# Side-chain swaps in a minibinder for an iron-sulfur cluster carrier protein

The starting design is a 93-residue minibinder that rests its third, fourth and fifth helices against the target, an iron-sulfur cluster carrier protein.

Target: MADCNNCPSKNKCSSQQKENCGKEDFRFPQNALSEIKRVIPVISGKGGVGKSSITSMLAVLMRRKGYKTAILDADVTGPSIPRMFGLKSGGVQGDNNGMYPVTTHNDIRVMSVNLLLKEEDQPVVWRGPVIAGAIKQFWSDVIWEDIDYMFIDMPPGTGDVPLTVFQSLPVDGVIIATSPQELVSVIVKKAVHMANKMNIEVAGIVENMSYVLCPDCGKRIDVFGSGKTEEIASAMGIPFLGKVPMDLNIAKLSDLGEIEKFTGDYLDFCIEYLEERFPV

Starting design: GEEEQLEVLEEALEIIEENSEGVEELVEEIREAFKEGNRQKLIDLREDLMEEGVSKEVNEELQEIVEEQMKKGRENDRIFQFMILILAAAGNQ

This is the structural model for those sequences.
């Protein structure tokens, strides 16, 4: 709504609704049987940074703390989230109230376009607007029930799906997943600019693939240097929430569909920050 | 409303029938289940569509219908919800 003075519904709005007019015109209702307290998308400036691994690990850690946790998988370029949790496609169930999410071994609720497909490795070659429509359906038609934290695994870059999520869903704050690279400042600035344009808080930055551990002595090896992403986050006034190593155990667990067995502590601070900033 | 949703359903079912062999009874079951509001039956019938191997050509035409419904703001209609399920069943190969 550009101007409430010319709105046909002007005399029917409460004063509180008038303050929120325009923002809520694009908000999509959640399922009547659901209550989702916090919505935290995980975004990246480009592919290949391990965003889905970060999303999965955050959900696992929140669930371990006893929170009712969900993942809405909005990145249809591959079956990363379903594969990491060992979920099979094609088994969708529902009733007249909506569609049921798929539940992981440890009771994380998941929905993804890839779970609707006949085979898990079937490509999704849908047009961007159609994918965005499916994501709206996962928000409104899926019976998530009570959820404390929903993480959204976002596609890289900008397009119809990120716009739909930021415009249509009640996002609390976003986590930027990045990796050490020469252009980190440009990528982070673009992600922050997009969030600011959409009036969405940037909760913080997580740097994936940040270091390796020497297999002989356990010494940390900063393959791409250290501190650059932290300096950029500080300069922009954005929390730096953790460094995640290149961890072959995460890759192995992901290939086996057993990410819920992950044991790293490198995202513990990120979880504590989210609890404090976005309480349930 | 309901008449407009049935028109969208008929458009989708015609596309499926024109591009698939041996699905006439399945299409009629889908039509009946939709008119009855039987969501679980529709989901079950979707699985039968997946087994019949609905073609790639159907996928592109169904995407056009989905986009048209979004342009009209009809993402909350029952037909839209079912169209997403059909589109996934139609496959890409």
């Amino acid at each position: 709504m550009a101007d409430c003075n010319n709105c046909p519904s002007k005399n029917k709005c409460s004063s509180q609704q008038k303050e929120n007019c325009g923002k809520e015109d694009f908000r999509f209702p959640q399922n009547a049987l659901s209550e989702i307290k916090r919505v935290i998308p995980v975004i990246s400036g480009k592919g290949g940074v391990g965003k889905s691994s970060i999303t999965s690990m955050l959900a696992v850690l929140m669930r371990r703390k006893g929170y009712k946790t969900a993942i809405l998988d909005a990145d249809v370029t591959g079956p990363s989230i379903p594969r990491m949790f060992g979920l099979k496609s094609g088994g969708v169930q529902g009733d007249n109230n909506g569609m049921y999410p798929v539940t992981t071994h440890n009771d994380i609720r998941v929905m993804s376009v890839n779970l609707l497909l006949k085979e898990e490795d079937q490509p999704v070659v849908w047009r961007g607007p159609v994918i965005a429509g499916a994501i709206k359906q996962f928000w409104s038609d899926v019976i998530w029930e009570d959820i404390d934290y929903m993480f959204i695994d976002m596609p890289p870059g900008t397009g119809d799906v990120p716009l739909t999520v930021f415009q249509s869903l009640p996002v609390d704050g976003v986590i930027i997943a990045t990796s050490p690279q020469e252009l980190v400042s440009v990528i982070v600035k673009k992600a922050v600019h997009m969030a600011n344009k959409m009036n969405i808080e940037v909760a913080g930055i997580v740097e994936n693939m940040s270091y390796v551990l020497c297999p002989d002595c356990g010494k940390r090896i900063d393959v791409f240097g250290s501190g650059k992403t932290e300096e950029i986050a500080s300069a922009m006034g954005i929390p730096f929430l953790g460094k995640v190593p290149m961890d072959l155990n995460i890759a192995k667990l992901s290939d086996l569909g057993e990410i819920e067995k992950f044991t790293g502590d490198y995202l513990d601070f990120c979880i504590e920050y989210l609890e404090e900033r976005f309480p349930v | 409303g309901e008449e407009e949703q049935l028109e969208v359903l008929e458009e989708a079912l015609e596309i499926i029938e024109e591009n698939s062999e041996g699905v006439e009874e399945l299409v009629e079951e889908i039509r009946e289940a939709f008119k009855e509001g039987n969501r679980q039956k529709l989901i079950d019938l979707r699985e039968d569509l997946m087994e019949e191997g609905v073609s790639k050509e159907v996928n592109e035409e169904l995407q056009e219908i989905v986009e048209e419904q979004m342009k009209k703001g009809r993402e909350n209609d029952r037909i839209f919800q079912f169209m997403i399920l059909i589109l996934a069943a139609a496959g890409n190969q």

Helix 3 follows the target loop around Asp95, helix 4 surrounds target Arg127 with acidic side chains, and helix 5 covers target Met99, Leu116 and Trp126. Below, residues belong to the binder unless marked as the target's. Every structure and binding outcome is computed, with no experimental measurement.

## Round 1

Problem: Will R39W/Q81Y, in helices 3 and 5, let the binder engage the target more strongly?

Solution: No, less strongly, as modelled. Trp39 gives up arginine's salt bridge to target Asp141 and hydrogen bond to the target's Asp95 backbone. Tyr81 adds packing against target Met99, but the two swaps' effects cannot be separated here.

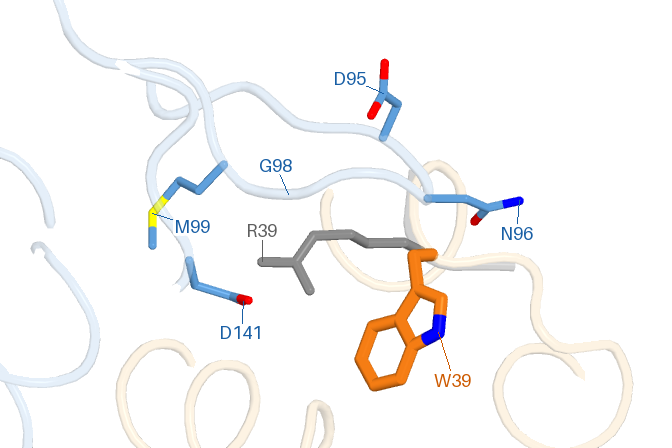
R39W near target Asp95, Asn96 and Asp141, with the old side chain gray, the new one orange and target residues blue. Here and below, any dashes link polar atoms that lie close in one sampled model; some don't hold up in repeat predictions, and the text doesn't count them.

## Round 2

Problem: Does Q63E, in helix 4, improve affinity?

Solution: No, predicted affinity drops. Glu63 keeps the hydrogen bond to the target's Arg127 backbone and adds a salt bridge to that residue, but leaves target Trp126. Another charge may be unwelcome beside Glu60, Glu64 and Glu67.

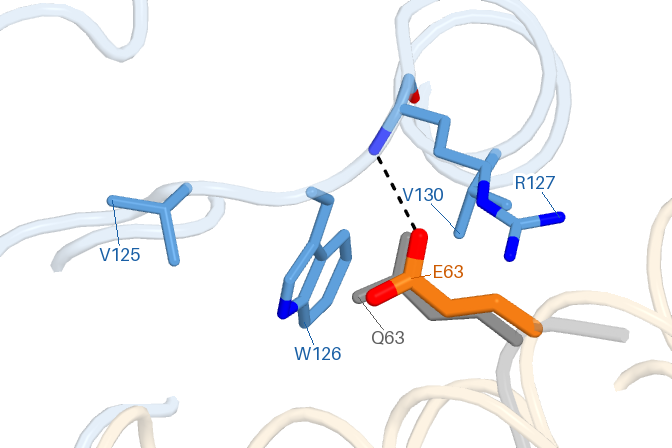
Q63E beside target Trp126, Arg127 and Val130.

## Round 3

Problem: Is Q63Y/E64W, in helix 4, worth pursuing?

Solution: No, it is predicted to bind far worse. Tyr63 retains glutamine's contacts, while Trp64 replaces a salt bridge to target Arg127 with packing. Added bulk or lost charge could be responsible.

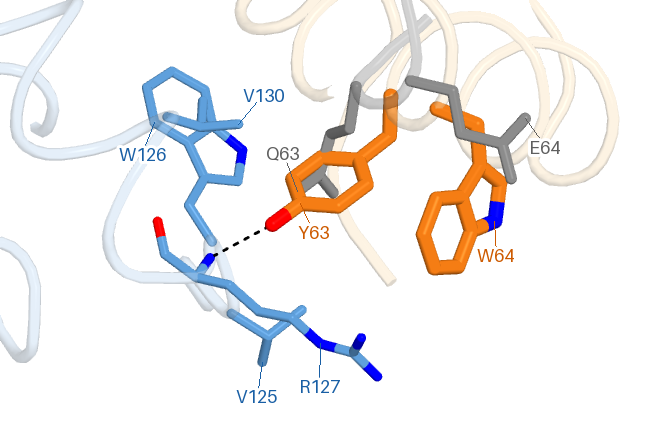
Q63Y/E64W beside target Trp126, Arg127 and Val130.

## Round 4

Problem: If N76V/L87A were adopted, would it be worth keeping?

Solution: No, predicted binding declines sharply. Loop residue Asn76 only grazes target Phe28, Pro29 and Ser140, whereas Leu87 in helix 5 rests against target Trp126. Shortening leucine may remove useful hydrophobic contact, but the variant cannot be placed reliably.

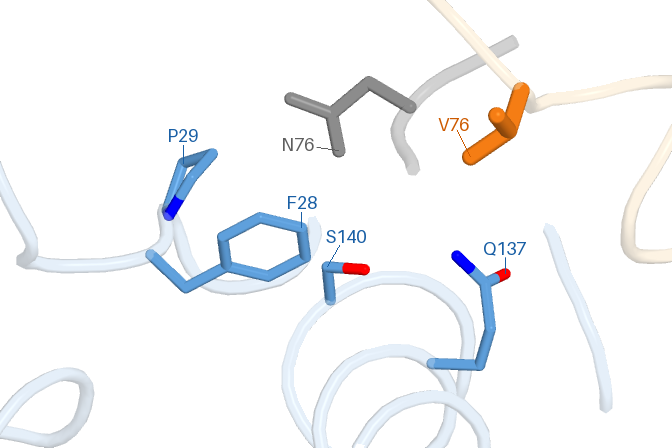
N76V laid onto the earlier design's pose, near target Phe28, Pro29 and Ser140.

## Round 5

Problem: Is M50Q/Q63Y a downgrade from the best design so far?

Solution: Yes, a large predicted downgrade. Beforehand, Met50 in helix 3 lies against target Lys118, and Gln63 against target Trp126 and Val130. The variant has no dependable bound arrangement, so contacts cannot assign blame.

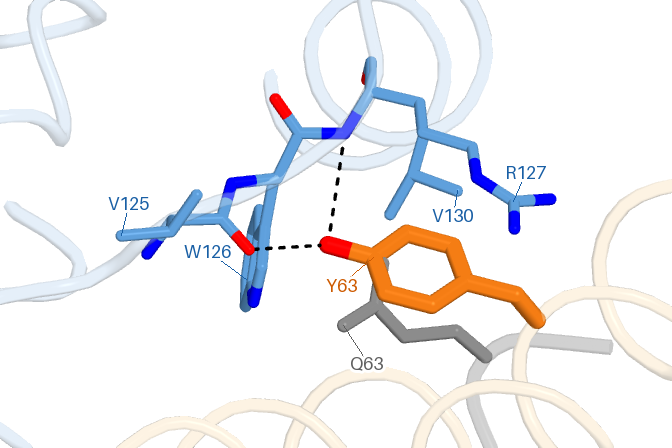
Q63Y near target Trp126, Arg127 and Val130.

## Round 6

Problem: Does I43L/N92S favour or disfavour binding?

Solution: It favours predicted binding, and both swaps carry forward. In helix 3, Leu43 keeps isoleucine's contacts with target Val92 and Gly94 and also reaches target Gln93. Loop residue Ser92 loses asparagine's contact with target Val125. Elsewhere, Glu47 gains a hydrogen bond to the target's Val92 backbone. Leucine's branching may fit better, though neither swap is tested alone.

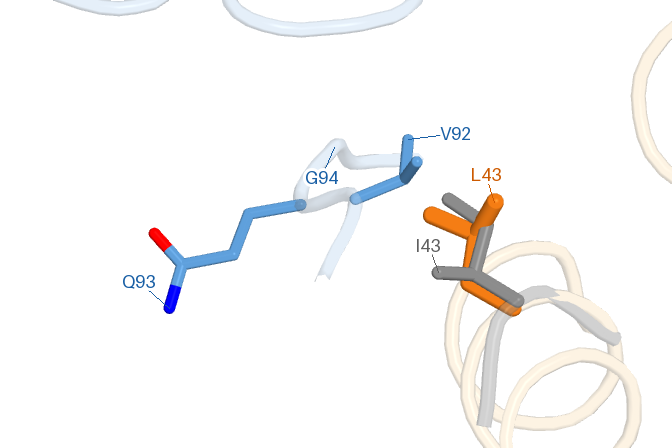
I43L beside target Val92, Gln93 and Gly94.

## Round 7

Problem: Will Q63Y alone let the binder engage the target more strongly?

Solution: No, far less strongly, by prediction. Gln63 fits against target Trp126, Arg127 and Val130, but with tyrosine no trustworthy placement emerges. The ring is probably too bulky here, which could also explain rounds 3 and 5.

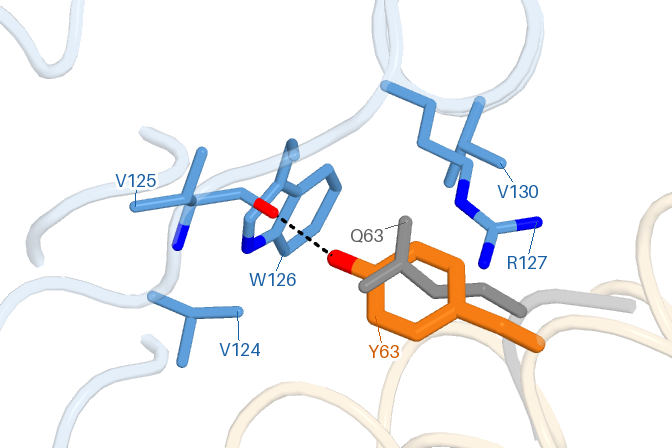
Q63Y with target Val125, Trp126, Arg127 and Val130.

## Round 8

Problem: Does E64D, in helix 4, improve affinity?

Solution: Yes, predicted affinity improves, and the swap is kept. Asp64 preserves the salt bridge to target Arg127, and Glu60's backbone gains a hydrogen bond to that arginine. The shorter acid may hold it in a more favourable position.

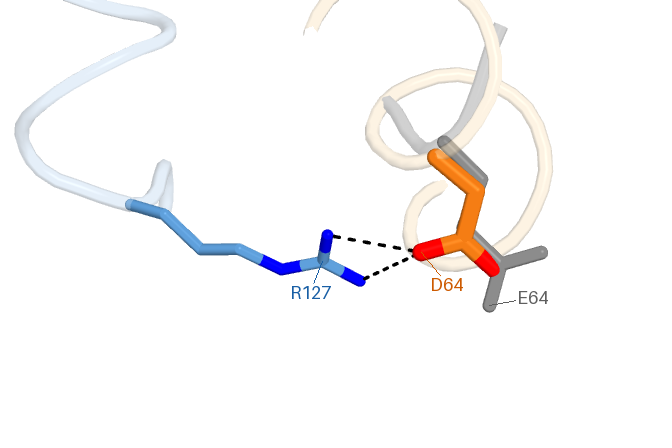
E64D beside target Arg127.

## Round 9

Problem: Is M50H, in helix 3, worth pursuing?

Solution: Not for binding, which is predicted to stay about the same, so Met50 remains. Histidine keeps methionine's contact with target Lys118 but loses target Gly90, suggesting some tolerance at this position.

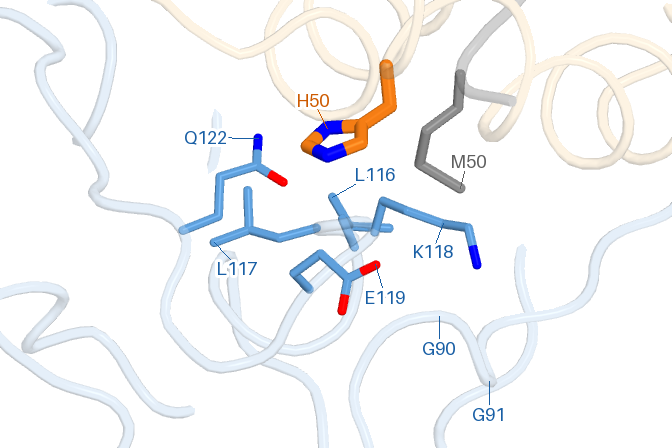
M50H near target Gly90 and Lys118.

## Round 10

Problem: Would Q81I, in helix 5, be worth keeping?

Solution: Not especially; computed binding barely changes, and Gln81 stays. Isoleucine adds target Met99 to the existing contacts with target Gln137 and Asp141. Arg39 and Glu47 lose hydrogen bonds to the target backbone, perhaps offsetting that gain.

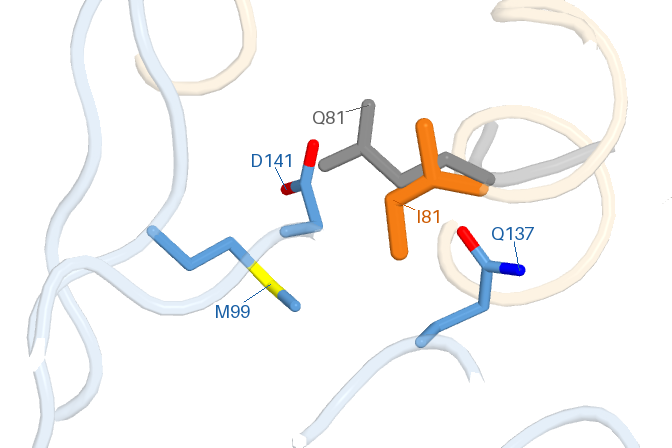
Q81I beside target Met99, Gln137 and Asp141.

## Round 11

Problem: Should E75R/L87A be considered a downgrade?

Solution: Yes, a severe predicted downgrade, and the binder shifts position. Reversing the charge of loop residue Glu75 removes its salt bridge to target Lys136, leaving Arg75 against target Phe28 and Pro29. Ala87 touches target Leu116 instead of target Trp126. Either loss could matter.

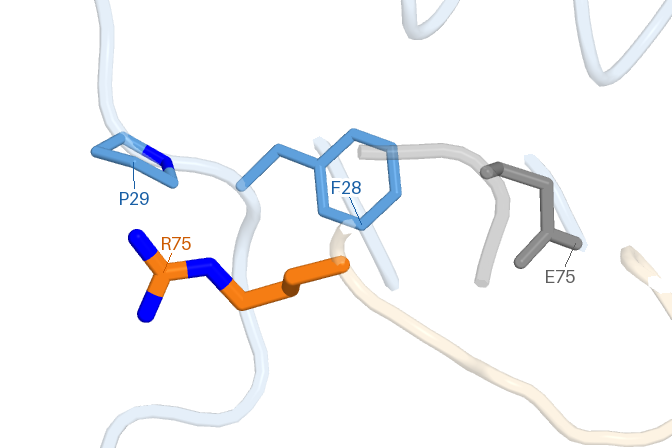
E75R near target Phe28 and Pro29, with the old binder laid onto the new pose.

## Round 12

Problem: Does R46F/F80T, in helices 3 and 5, favour or disfavour binding?

Solution: It strongly disfavours modelled binding. Phe46 touches target Val92 but cannot supply arginine's hydrogen bond to the target's Leu116 backbone. The small Thr80 loses phenylalanine's packing against target Gly133 and Gln137. Both changes plausibly contribute.

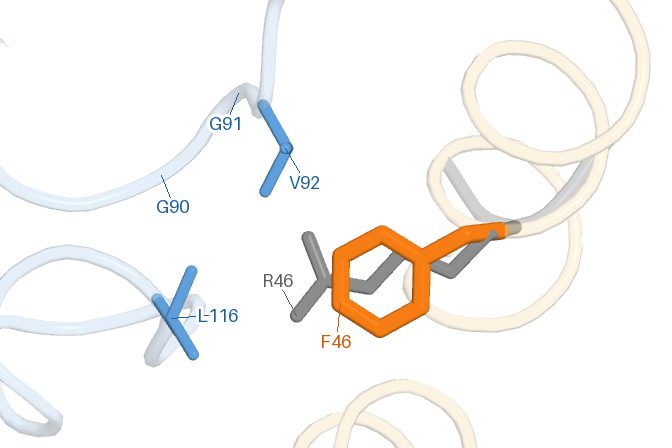
R46F near target Val92 and Leu116.

## Round 13

Problem: Will R46I/E75A let the binder engage the target more strongly?

Solution: No, it is expected to engage far less strongly. Ile46 loses the bond to target Leu116 and finds no stable replacement. Ala75 still touches target Phe28 but has no charge to pair with target Lys136. Losing these polar links is the likely cost.

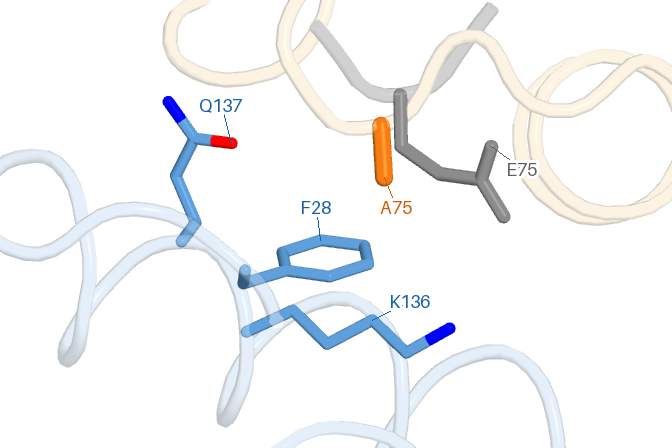
E75A near target Phe28, Lys136 and Gln137.

## Round 14

Problem: Does R46F/S92K improve affinity?

Solution: No, predicted affinity drops steeply. Where Ser92 only brushes target Gln122, the longer Lys92 reaches target Lys118, pairing like charges. Phe46 again lacks the bond to target Leu116. This recurring loss implicates Arg46, although it is never swapped alone.

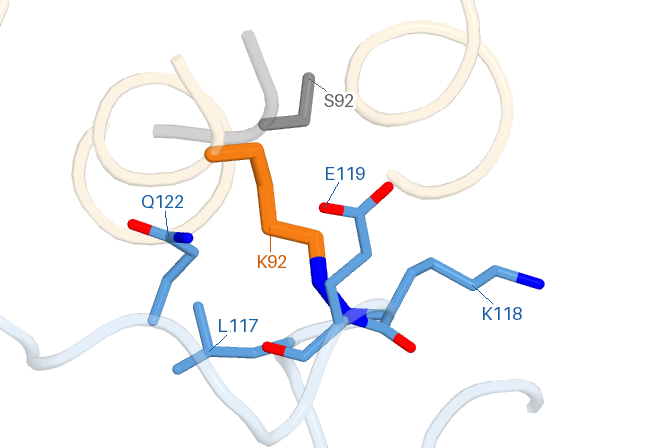
S92K near target Lys118 and Gln122.

## Round 15

Problem: Is R39W worth pursuing on its own?

Solution: No, it is predicted to bind worse. Tryptophan lies along target Gly94, Asp95 and Asn96, but forfeits the salt bridge to target Asp141 and the bond to the target's Asp95 backbone. This acidic patch appears to prefer a positive charge.

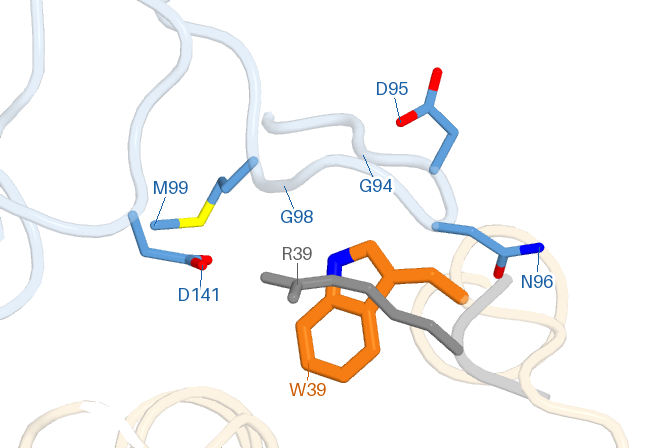
R39W with target Gly94, Asp95, Asn96 and Asp141.

## Round 16

Problem: If M70Q/Q81M were adopted, would it be worth keeping?

Solution: Yes, predicted binding improves, and both swaps stay. In helix 4, Gln70 trades methionine's packing against target Pro129 and Gly133 for a hydrogen bond to that proline's backbone. In helix 5, Met81 keeps glutamine's contacts and adds target Met99. Isoleucine reaches the same residue without benefit in round 10, so the gain may reflect methionine's flexibility, the new bond, or both.

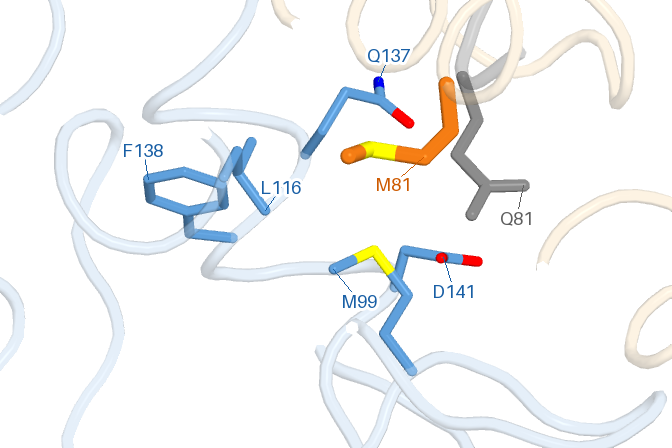
Q81M beside target Met99, Gln137 and Asp141.

## The resulting design

The best design overall carries I43L/E64D/M70Q/Q81M/N92S. It is predicted to bind far better than the start, with a confidently modelled interface.

Final design: GEEEQLEVLEEALEIIEENSEGVEELVEEIREAFKEGNRQKLLDLREDLMEEGVSKEVNEELQDIVEEQQKKGRENDRIFMFMILILAAAGSQ

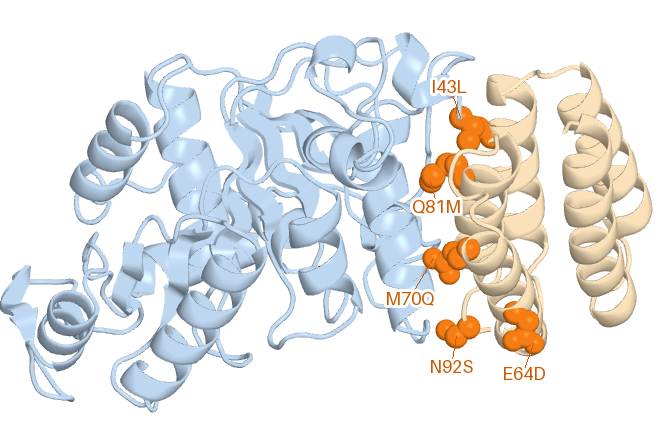
The final complex, with the target pale blue, the binder pale orange and side chains that differ from the start as orange spheres.

## What this target wants

The predictions favour complementary charges: Arg39 for target Asp141, Glu75 for target Lys136, and acids at 60, 64 and 67 for target Arg127, with aspartate preferred at 64. The best model also has hydrogen-bond donors at 46, 63 and 70 reaching the target backbone. Hydrophobic side chains supply the packing, with Leu43 along the target's Val92 loop and Phe80, Met81, Ile84, Leu85, Leu87 and Ala88 forming the face of helix 5.

The predictions argue against tryptophan at 39 and against tyrosine or glutamate at 63, where neutral, moderately sized glutamine fares best. They also discourage replacing Arg46, Glu75, Phe80 or Leu87, though that evidence comes only from paired swaps.